Reshaping a nanobody against a complex I assembly factor

A tryptophan in a beta strand is the landmark of this site, with an arginine on the same strand and a glutamate-bearing helix nearby. The target is NADH dehydrogenase [ubiquinone] 1 alpha subcomplex assembly factor 3 from an Alphaproteobacteria bacterium, possibly just one domain of it. The binder is a nanobody.

Target sequence: MMEIDERDDPRLPLVKGYGPDHFTLAGVRVEGAVLVLPEGWVRLGPLSLDEVGPAHLEALQEADPPIDLLLLGTGARWQEIPSSIARLLKTMDVRAESMASAAAARTFNVLLLEDRRVACLLLPVGDLPSQ

Starting nanobody: QVQLQESGGGLVQAGGSLRLSCTYSGQGAGIQPVGWFRQAPGKERETVATIEAFDGATQYADAVKGRFTISRDNAKDTVYLEMNSLKPEDTAVYYCASGLIITPDGRFDNWGQGTQVTVSS

A model of the two together, with the target as the first chain:
């Protein structure tokens, strides 16, 4: 288990840590992929980057006040945002930046503590395809 | 907005069975986690069972484990609670609830009106 942030606010869904197959959000272990918004999170379950589709992003589309930035945590290593996801986020007027999941979680926490309307979609770090 | 409607409640003798249904409608309803909750007179509402949207994972309160089964039929936009070996202490108003976003305090956003289950001895 890797710790991400020592700061604590039990009303905020801060990403506190992670392991190979889970994230710890506000003290709760959440297995699989997760979409985190200022209000809370959506459990996405087992999910690879190429499987992300409109259903997984529905909470972004329905967010009020709107989310204007999605941090896409692509797992253990940085991966480019697939074109299908980029097009979908553009139709929602959501900017996207990809990075490794640990970096996305840390960046999300910083922006959330600054009261920004940011979200992150985090893929587990042990969810890499075969060689 | 998501709307939820419970049905299937009623009066049943101890040891009997009931199947509760929670039919949901509205945009995004089929991808939301759903929970069954119950509230007996003079008691706080408690979680009975939950089913996740994307991986179908289920969880049960200890008091109902082995007796109750939660399931989802996406084709019918319905979540079921199969209740077997019913006991008088299962008497309560049963609610279904859903929410796309899980808040840090665990609240769901959408609630049905409830259906009464009464188990006689």
């Amino acid at each position: 288990m890797m710790e991400i942030d020592e700061r604590d606010d039990p009303r905020l869904p801060l990403v506190k840590g992670y392991g190979p197959d889970h994230f710890t959000l506000a003290g709760v272990r959440v297995e699989g992929a997760v979409l985190v918004l200022p209000e809370g999170w959506v459990r996405l379950g087992p999910l690879s980057l190429d499987e992300v589709g409109p259903a997984h992003l529905e909470a972004l589309q329905e967010a009020d006040p709107p989310i204007d930035l999605l941090l896409l945590g692509t797992g253990a290593r940085w991966q480019e945002i697939p074109s299908s996801i980029a097009r979908l986020l553009k139709t929602m007027d959501v900017r996207a930046e990809s990075m490794a999941s640990a970096a996305a979680a840390r960046t999300f926490n910083v922006l959330l503590l600054e009261d920004r309307r940011v979200a992150c979609l985090l893929l587990p770090v042990g969810d890499l395809p075969s060689q | 907005q998501v709307q939820l409607q419970e049905s299937g409640g009623g009066l049943v003798q101890a040891g009997g069975s009931l199947r509760l249904s929670c039919t949901y409608s509205g945009q995004g309803a089929g991808i939301q986690p759903v929970g069954w909750f119950r509230q007996a007179p003079g008691k706080e509402r408690e979680t009975v069972a939950t089913i996740e949207a994307f991986d179908g994972a289920t969880q049960y309160a200890d008091a109902v484990k082995g007796r109750f089964t939660i399931s989802r039929d996406n084709a019918k936009d319905t979540v079921y609670l199969e209740m077997n070996s019913l006991k008088p202490e299962d008497t309560a108003v049963y609610y279904c609830a859903s929410g796309l976003i899980i808040t840090p305090d665990g609240r769901f956003d959408n609630w049905g009106q409830g259906t009464q289950v009464t188990v006689s001895s």

All structures and outcomes here are computed by a prediction model, and none is measured. Numbering runs sequentially along each chain rather than following an antibody scheme. Each round alters the baseline, meaning the best design so far. At the outset, the model cannot place the nanobody on the target with confidence.

Problem 1. E52L+F54Y alters the binder's Glu52 and Phe54, both in CDR2 and neither with reliable contacts. Comment on whether the pair favours or disfavours binding.

Solution. It disfavours predicted binding and is dropped. Removing a charge and adding a hydroxyl leaves the placement uncertain, so contacts offer no explanation, and neither change can be blamed individually.

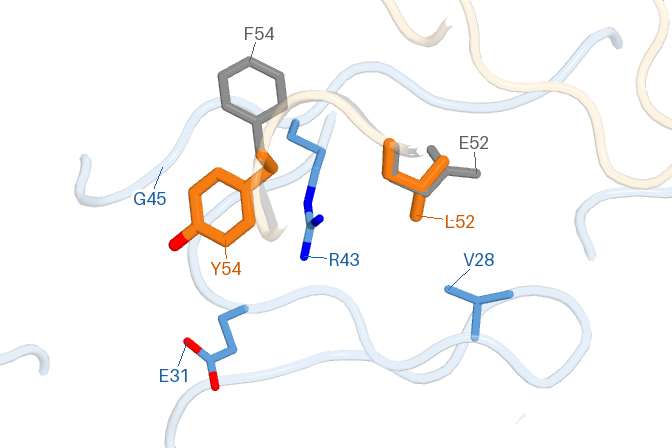
E52L+F54Y near target Arg43 and Gly45, with the old binder laid onto the new pose, old side chains in gray, new ones in orange and target residues in blue. These views use one predicted model apiece and draw its polar contacts as dashes; the text follows the consensus of the predictions, so the two can differ.

Problem 2. The binder's Pro33, in CDR1, also has no reliable contacts. True or false: P33N makes the nanobody a weaker binder.

Solution. False, it is predicted to become stronger, and P33N enters the baseline. The complex now settles into a credible pose, although Asn33 makes no consistent contact with the target. The benefit may be indirect: replacing proline frees the backbone and could let the loops rearrange.

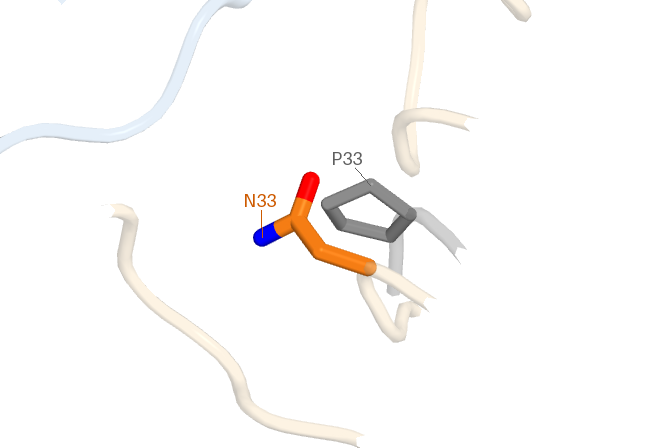
P33N, with no target residue close enough to be drawn.

Problem 3. In CDR2, the binder's Asp55 forms a salt bridge with target Arg43. Does the D55K variant bind more tightly than the baseline?

Solution. No; predicted binding is far weaker, and Asp55 stays. The model loses confidence in the pose. Lysine puts a positive charge where a negative one met the arginine, probably turning attraction into repulsion.

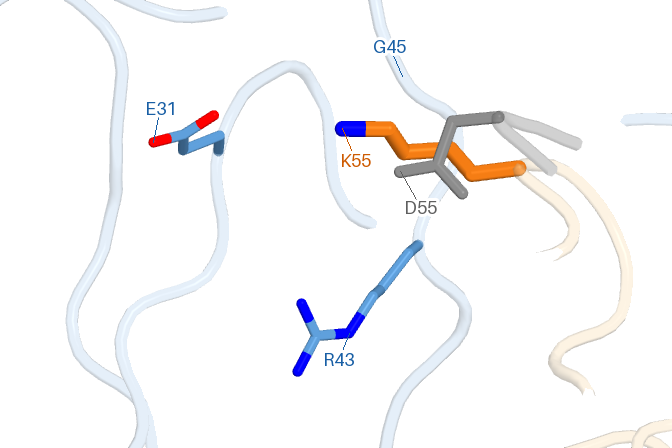
D55K with target Glu31, Arg43 and Gly45.

Problem 4. The binder's Phe54 lies against target Val42, Arg43 and Leu44 on the strand, and Ala55 and His56 on the helix. Is F54D a neutral change?

Solution. No, it is predicted to be detrimental and is discarded. Again no dependable pose emerges. Even with Arg43 nearby, a small charged side chain seems a poor substitute for a ring covering this largely nonpolar patch.

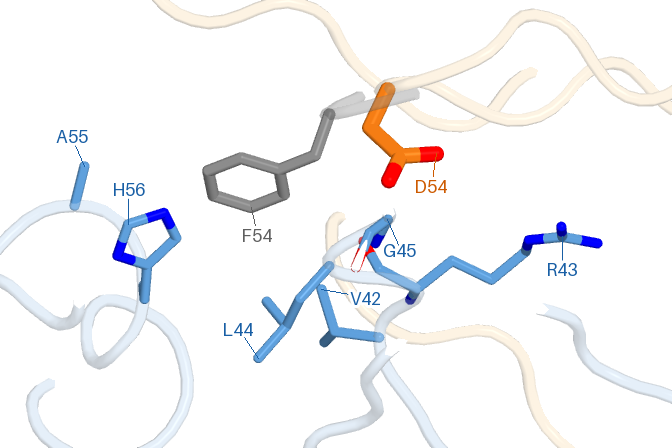
F54D with target Val42, Arg43, Leu44, Ala55 and His56.

Problem 5. The binder's Ile31, in CDR1, only grazes target Ala55 and Glu58. With I31R, does the binder become less sticky toward the target?

Solution. No, it is modelled as stickier, and I31R joins the baseline. Arg31 forms a salt bridge with Glu58, the likely source of the gain. Other binder residues adjust: Ile101 picks up target Leu37 and Gly40, Phe54 trades Val42 and Ala55 for Gly45, and Glu52 loses its packing against Arg43.

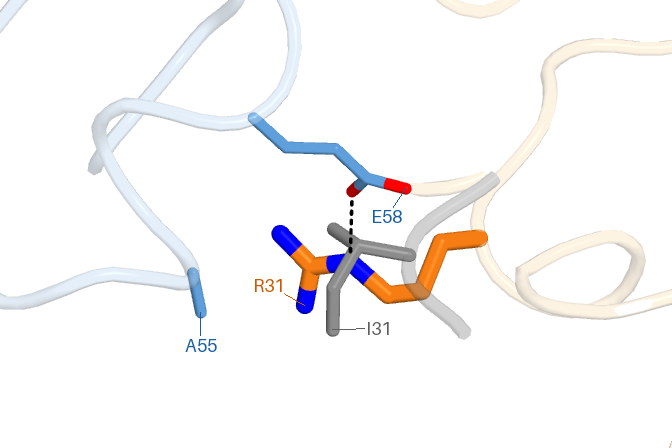
I31R with target Ala55 and Glu58.

Problem 6. In CDR3, the binder's Leu100 rests on target Glu58 and Ala59. Could L100W weaken the interaction?

Solution. Yes, the prediction is weaker, so leucine stays. Trp100 touches the same residues, but its neighbour Ile101 loses contact with target Ala59. The bulky ring may nudge the loop aside without gaining anything in return.

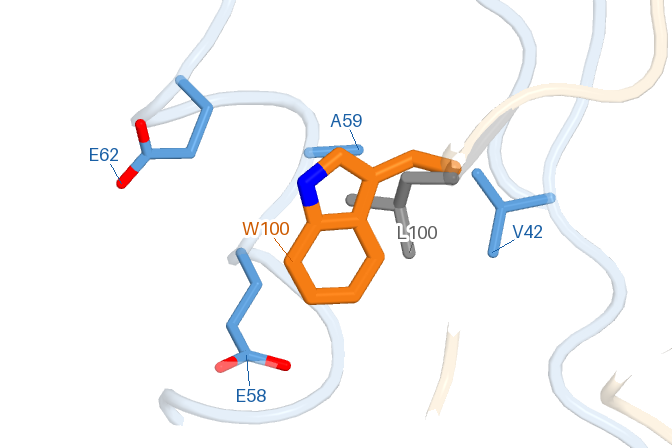
L100W with target Val42, Glu58, Ala59 and Glu62.

Problem 7. R31G replaces the binder arginine that pairs with target Glu58. Comment on whether this favours or disfavours binding.

Solution. It disfavours binding in the model, and Arg31 is retained. Gly31 has no side chain and keeps no lasting contact with the target, which supports the idea that the salt bridge contributes.

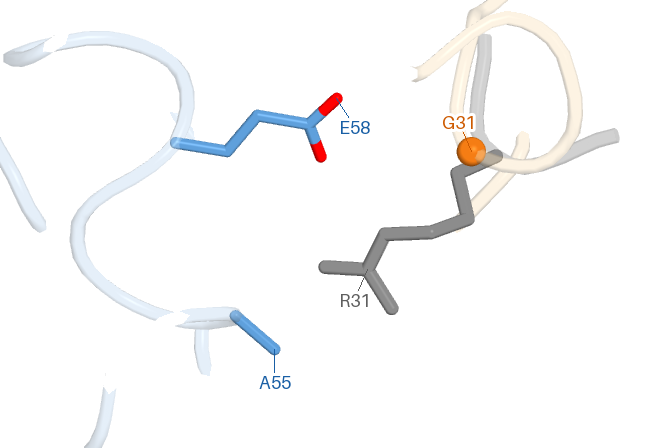
R31G with target Ala55 and Glu58.

Problem 8. The binder's Phe54 now sits against target Arg43, Leu44 and Gly45. True or false: F54W makes the nanobody a weaker binder.

Solution. True, predicted binding weakens, and Phe54 remains. Trp54 keeps Arg43 and Leu44, leaves Gly45, and reaches Ala55 and His56. These contacts do not clearly explain the loss, though the larger ring may fit less comfortably between strand and helix.

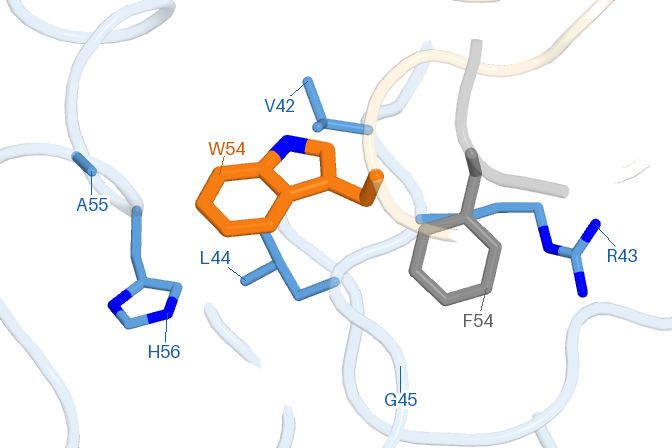
F54W with target Arg43, Leu44, Gly45, Ala55 and His56.

Problem 9. R31L puts leucine in place of the binder's salt-bridge partner for target Glu58. Does this variant bind more tightly than the baseline?

Solution. No; computed binding is weaker, and the change is dropped. Leu31 nestles against target Ala55 and Glu58. The binder's Phe54 swaps Gly45 for Val42 and His56, Leu100 reaches Glu62, and Pro104 loses Arg11. With isoleucine, glycine and leucine all trailing arginine, charge pairing appears to matter more here than nonpolar contact.

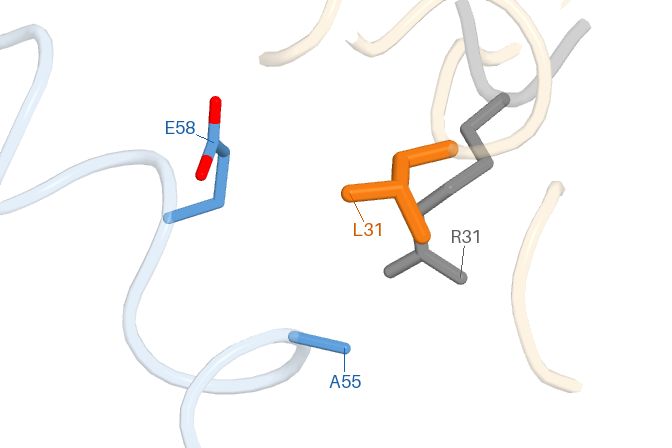
R31L with target Ala55 and Glu58.

Problem 10. The binder's Arg107, in CDR3, just brushes target Glu39. Is R107L neutral as far as binding goes?

Solution. No, the model finds it detrimental, so Arg107 stays. Leu107 makes no persistent target contact. So faint an original contact explains little, but the arginine may attract Glu39 at a distance or support its own loop.

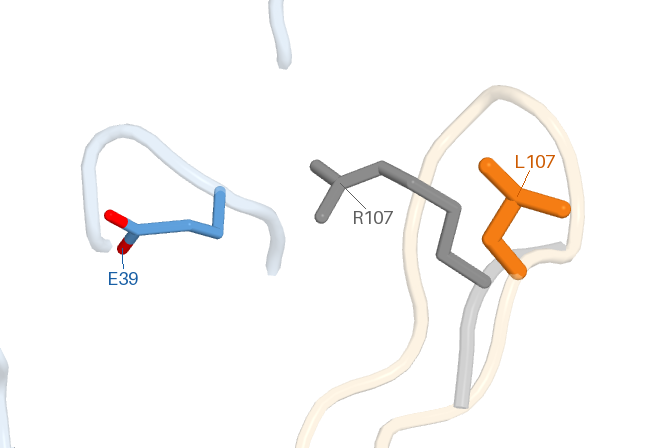
R107L with target Glu39.

Problem 11. The binder's Leu100 still leans on target Glu58 and Ala59. With L100R, does the binder become less sticky?

Solution. No, it is predicted to be about equally sticky, and the baseline is unchanged. Arg100 forms salt bridges with Glu58 and Glu62 and still touches Ala59, while the binder's Ile101 loses Ala59. That loss, or the cost of stripping water from charged groups, may offset the new pairing.

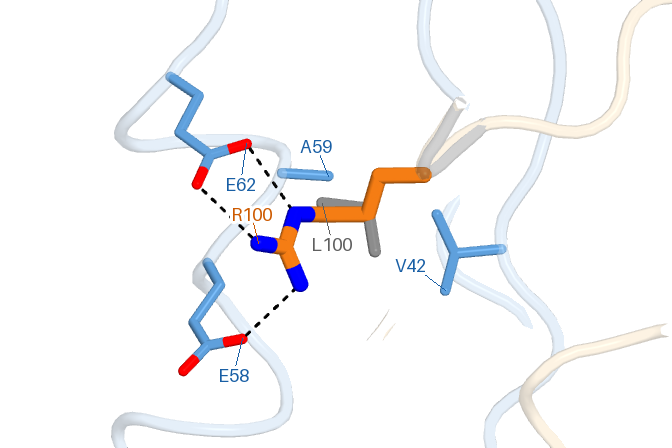
L100R with target Glu58, Ala59 and Glu62.

Problem 12. In CDR3, the binder's Ile102 makes a backbone-to-backbone hydrogen bond with target Trp41 and lies against both Trp41 and Arg43. Could I102M weaken the interaction?

Solution. Yes, it likely weakens it in the model, and Ile102 is kept. Met102 preserves the hydrogen bond and the Trp41 packing but loses Arg43, which the binder's Glu52 now rests against. Isoleucine, branched close to the backbone, may hold a strand-like shape better than flexible methionine.

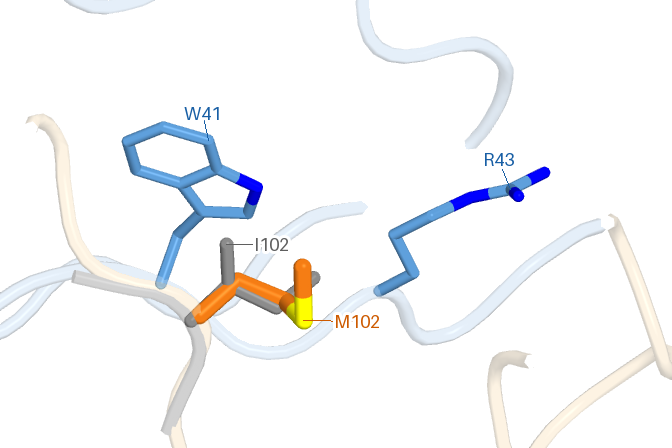
I102M with target Trp41 and Arg43.

Problem 13. R107V replaces the binder arginine that lightly touches target Glu39. Comment on whether it favours or disfavours binding.

Solution. It disfavours predicted binding and is set aside. Val107 has no regular contact with the target, although the binder's Ile101 now reaches Glu39. Leucine and valine both fall short, suggesting that arginine's charge or length helps even at the interface's edge.

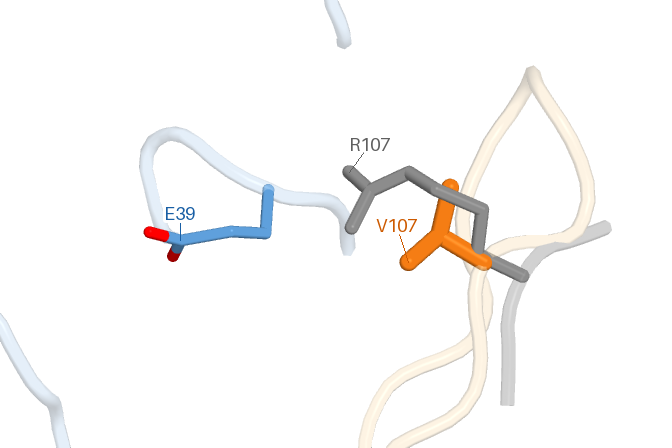
R107V with target Glu39.

Problem 14. L100G removes the binder side chain that covers target Glu58 and Ala59. True or false: this makes the nanobody a weaker binder.

Solution. True, it is predicted to become much weaker, so Leu100 stays. Gly100 only skims target Trp41 and Val42. The binder's Arg31 loses its salt bridge with Glu58, and Phe54 slips from Arg43 and Gly45 toward His56. A side chain here seems to brace the wider interface, and glycine may also loosen the loop.

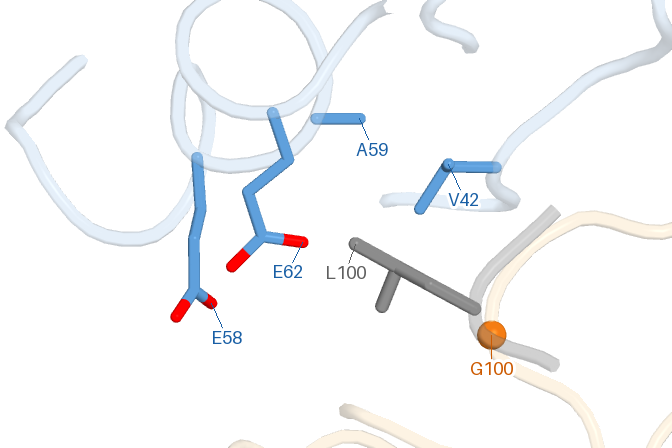
L100G with target Val42, Glu58, Ala59 and Glu62.

Problem 15. The binder's Leu100 touches target Glu58 and Ala59, while Ile101 touches Leu37, Gly40, Trp41 and Ala59. Does the L100R+I101L variant bind more tightly than the baseline?

Solution. Yes, it is predicted to bind more tightly, and both changes are carried forward. Arg100 pairs with Glu58 and Glu62, and Leu101 settles on Glu39, Gly40 and Trp41. Since L100R alone was about neutral, leucine may supply a better fit or help the arginine pay off. I101L is untested alone, so these explanations cannot be separated.

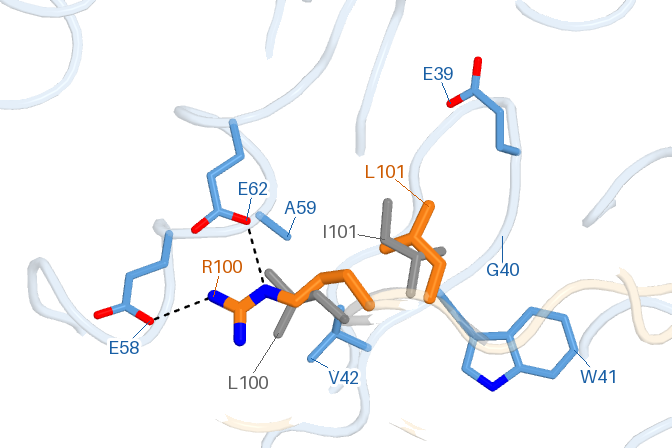
L100R+I101L with target Glu39, Gly40, Trp41, Glu58 and Glu62.

Problem 16. The binder's Ile102 still hydrogen-bonds to the backbone of target Trp41 and contacts Trp41 and Arg43. Is I102F a neutral change?

Solution. No, it is computed to be detrimental and is not kept. Like methionine, Phe102 retains the hydrogen bond and Trp41 contact but loses Arg43, while the binder's Leu101 gains target Leu37. Both results suggest that compact, branched isoleucine fits here better than a longer nonpolar side chain.

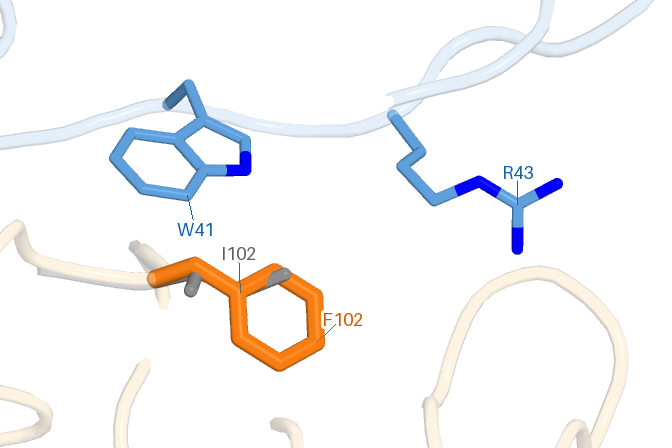
I102F with target Trp41 and Arg43.

Problem 17. In the current baseline, the binder's Glu52 forms a salt bridge with target Arg43. With E52N, does the binder become less sticky?

Solution. No, it is predicted to become stickier, and E52N is adopted. Asn52 lies against Arg43 and hydrogen-bonds to its backbone. The binder's Phe54 moves from Arg43 and Gly45 onto Val42, Ala55 and His56, and Ile102 gives up Arg43. Because binder Asp55 already pairs with that arginine, a shorter, neutral group that reaches the backbone may be worth more than another acid.

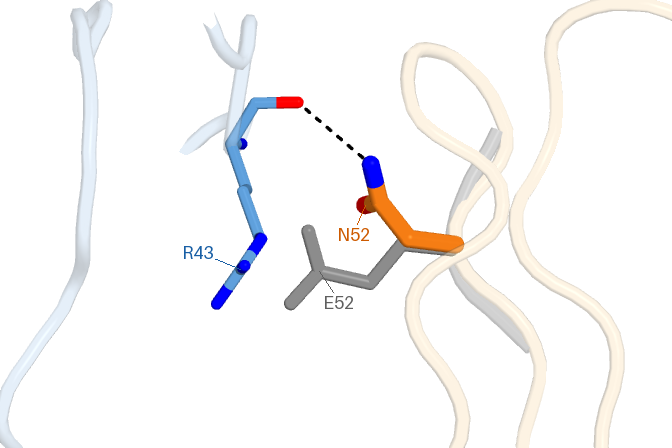
E52N with target Arg43, the old binder laid onto the new pose.

The best design overall carries I31R+P33N+E52N+L100R+I101L. Its predicted binding is far better than that of the starting nanobody, and its interface is modelled with confidence.

Final nanobody: QVQLQESGGGLVQAGGSLRLSCTYSGQGAGRQNVGWFRQAPGKERETVATINAFDGATQYADAVKGRFTISRDNAKDTVYLEMNSLKPEDTAVYYCASGRLITPDGRFDNWGQGTQVTVSS

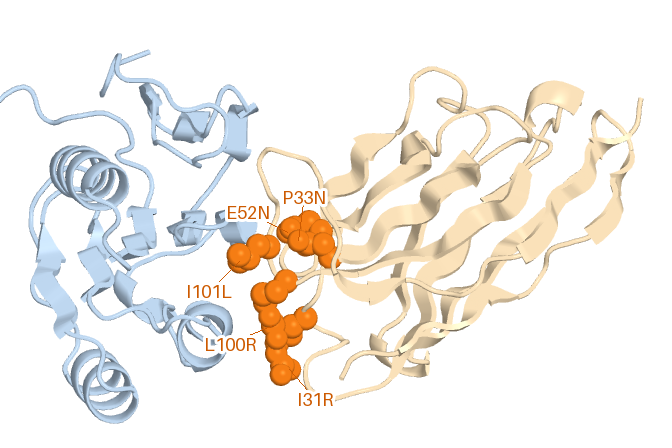
The whole final complex, with the target in pale blue, the binder in pale orange and the side chains that differ from the start as orange spheres.

Against the target's helix, the predictions favour positive charge: binder Arg31 meeting Glu58, and Arg100, accompanied by Leu101, meeting Glu58 and Glu62. Along the target's strand, they favour Ile102 pairing backbones with Trp41, Asn52 bonding to the backbone of Arg43, and Asp55 meeting that arginine's charge. Binder Phe54 covers the patch formed by Val42, Leu44, Ala55 and His56, while Leu101 rests on Glu39 and Gly40, and Pro104 on Arg11 and Trp41. Asparagine is preferred to proline at binder position 33, and arginine is worth keeping at 107, though neither makes a firm contact.

The predictions argue most strongly against a positive charge at binder position 55 and glycine at 100. They also discourage glycine or aliphatic residues at 31, aspartate at 54, aliphatic residues at 107, and extra bulk in the form of tryptophan at 54 or 100 and methionine or phenylalanine at 102.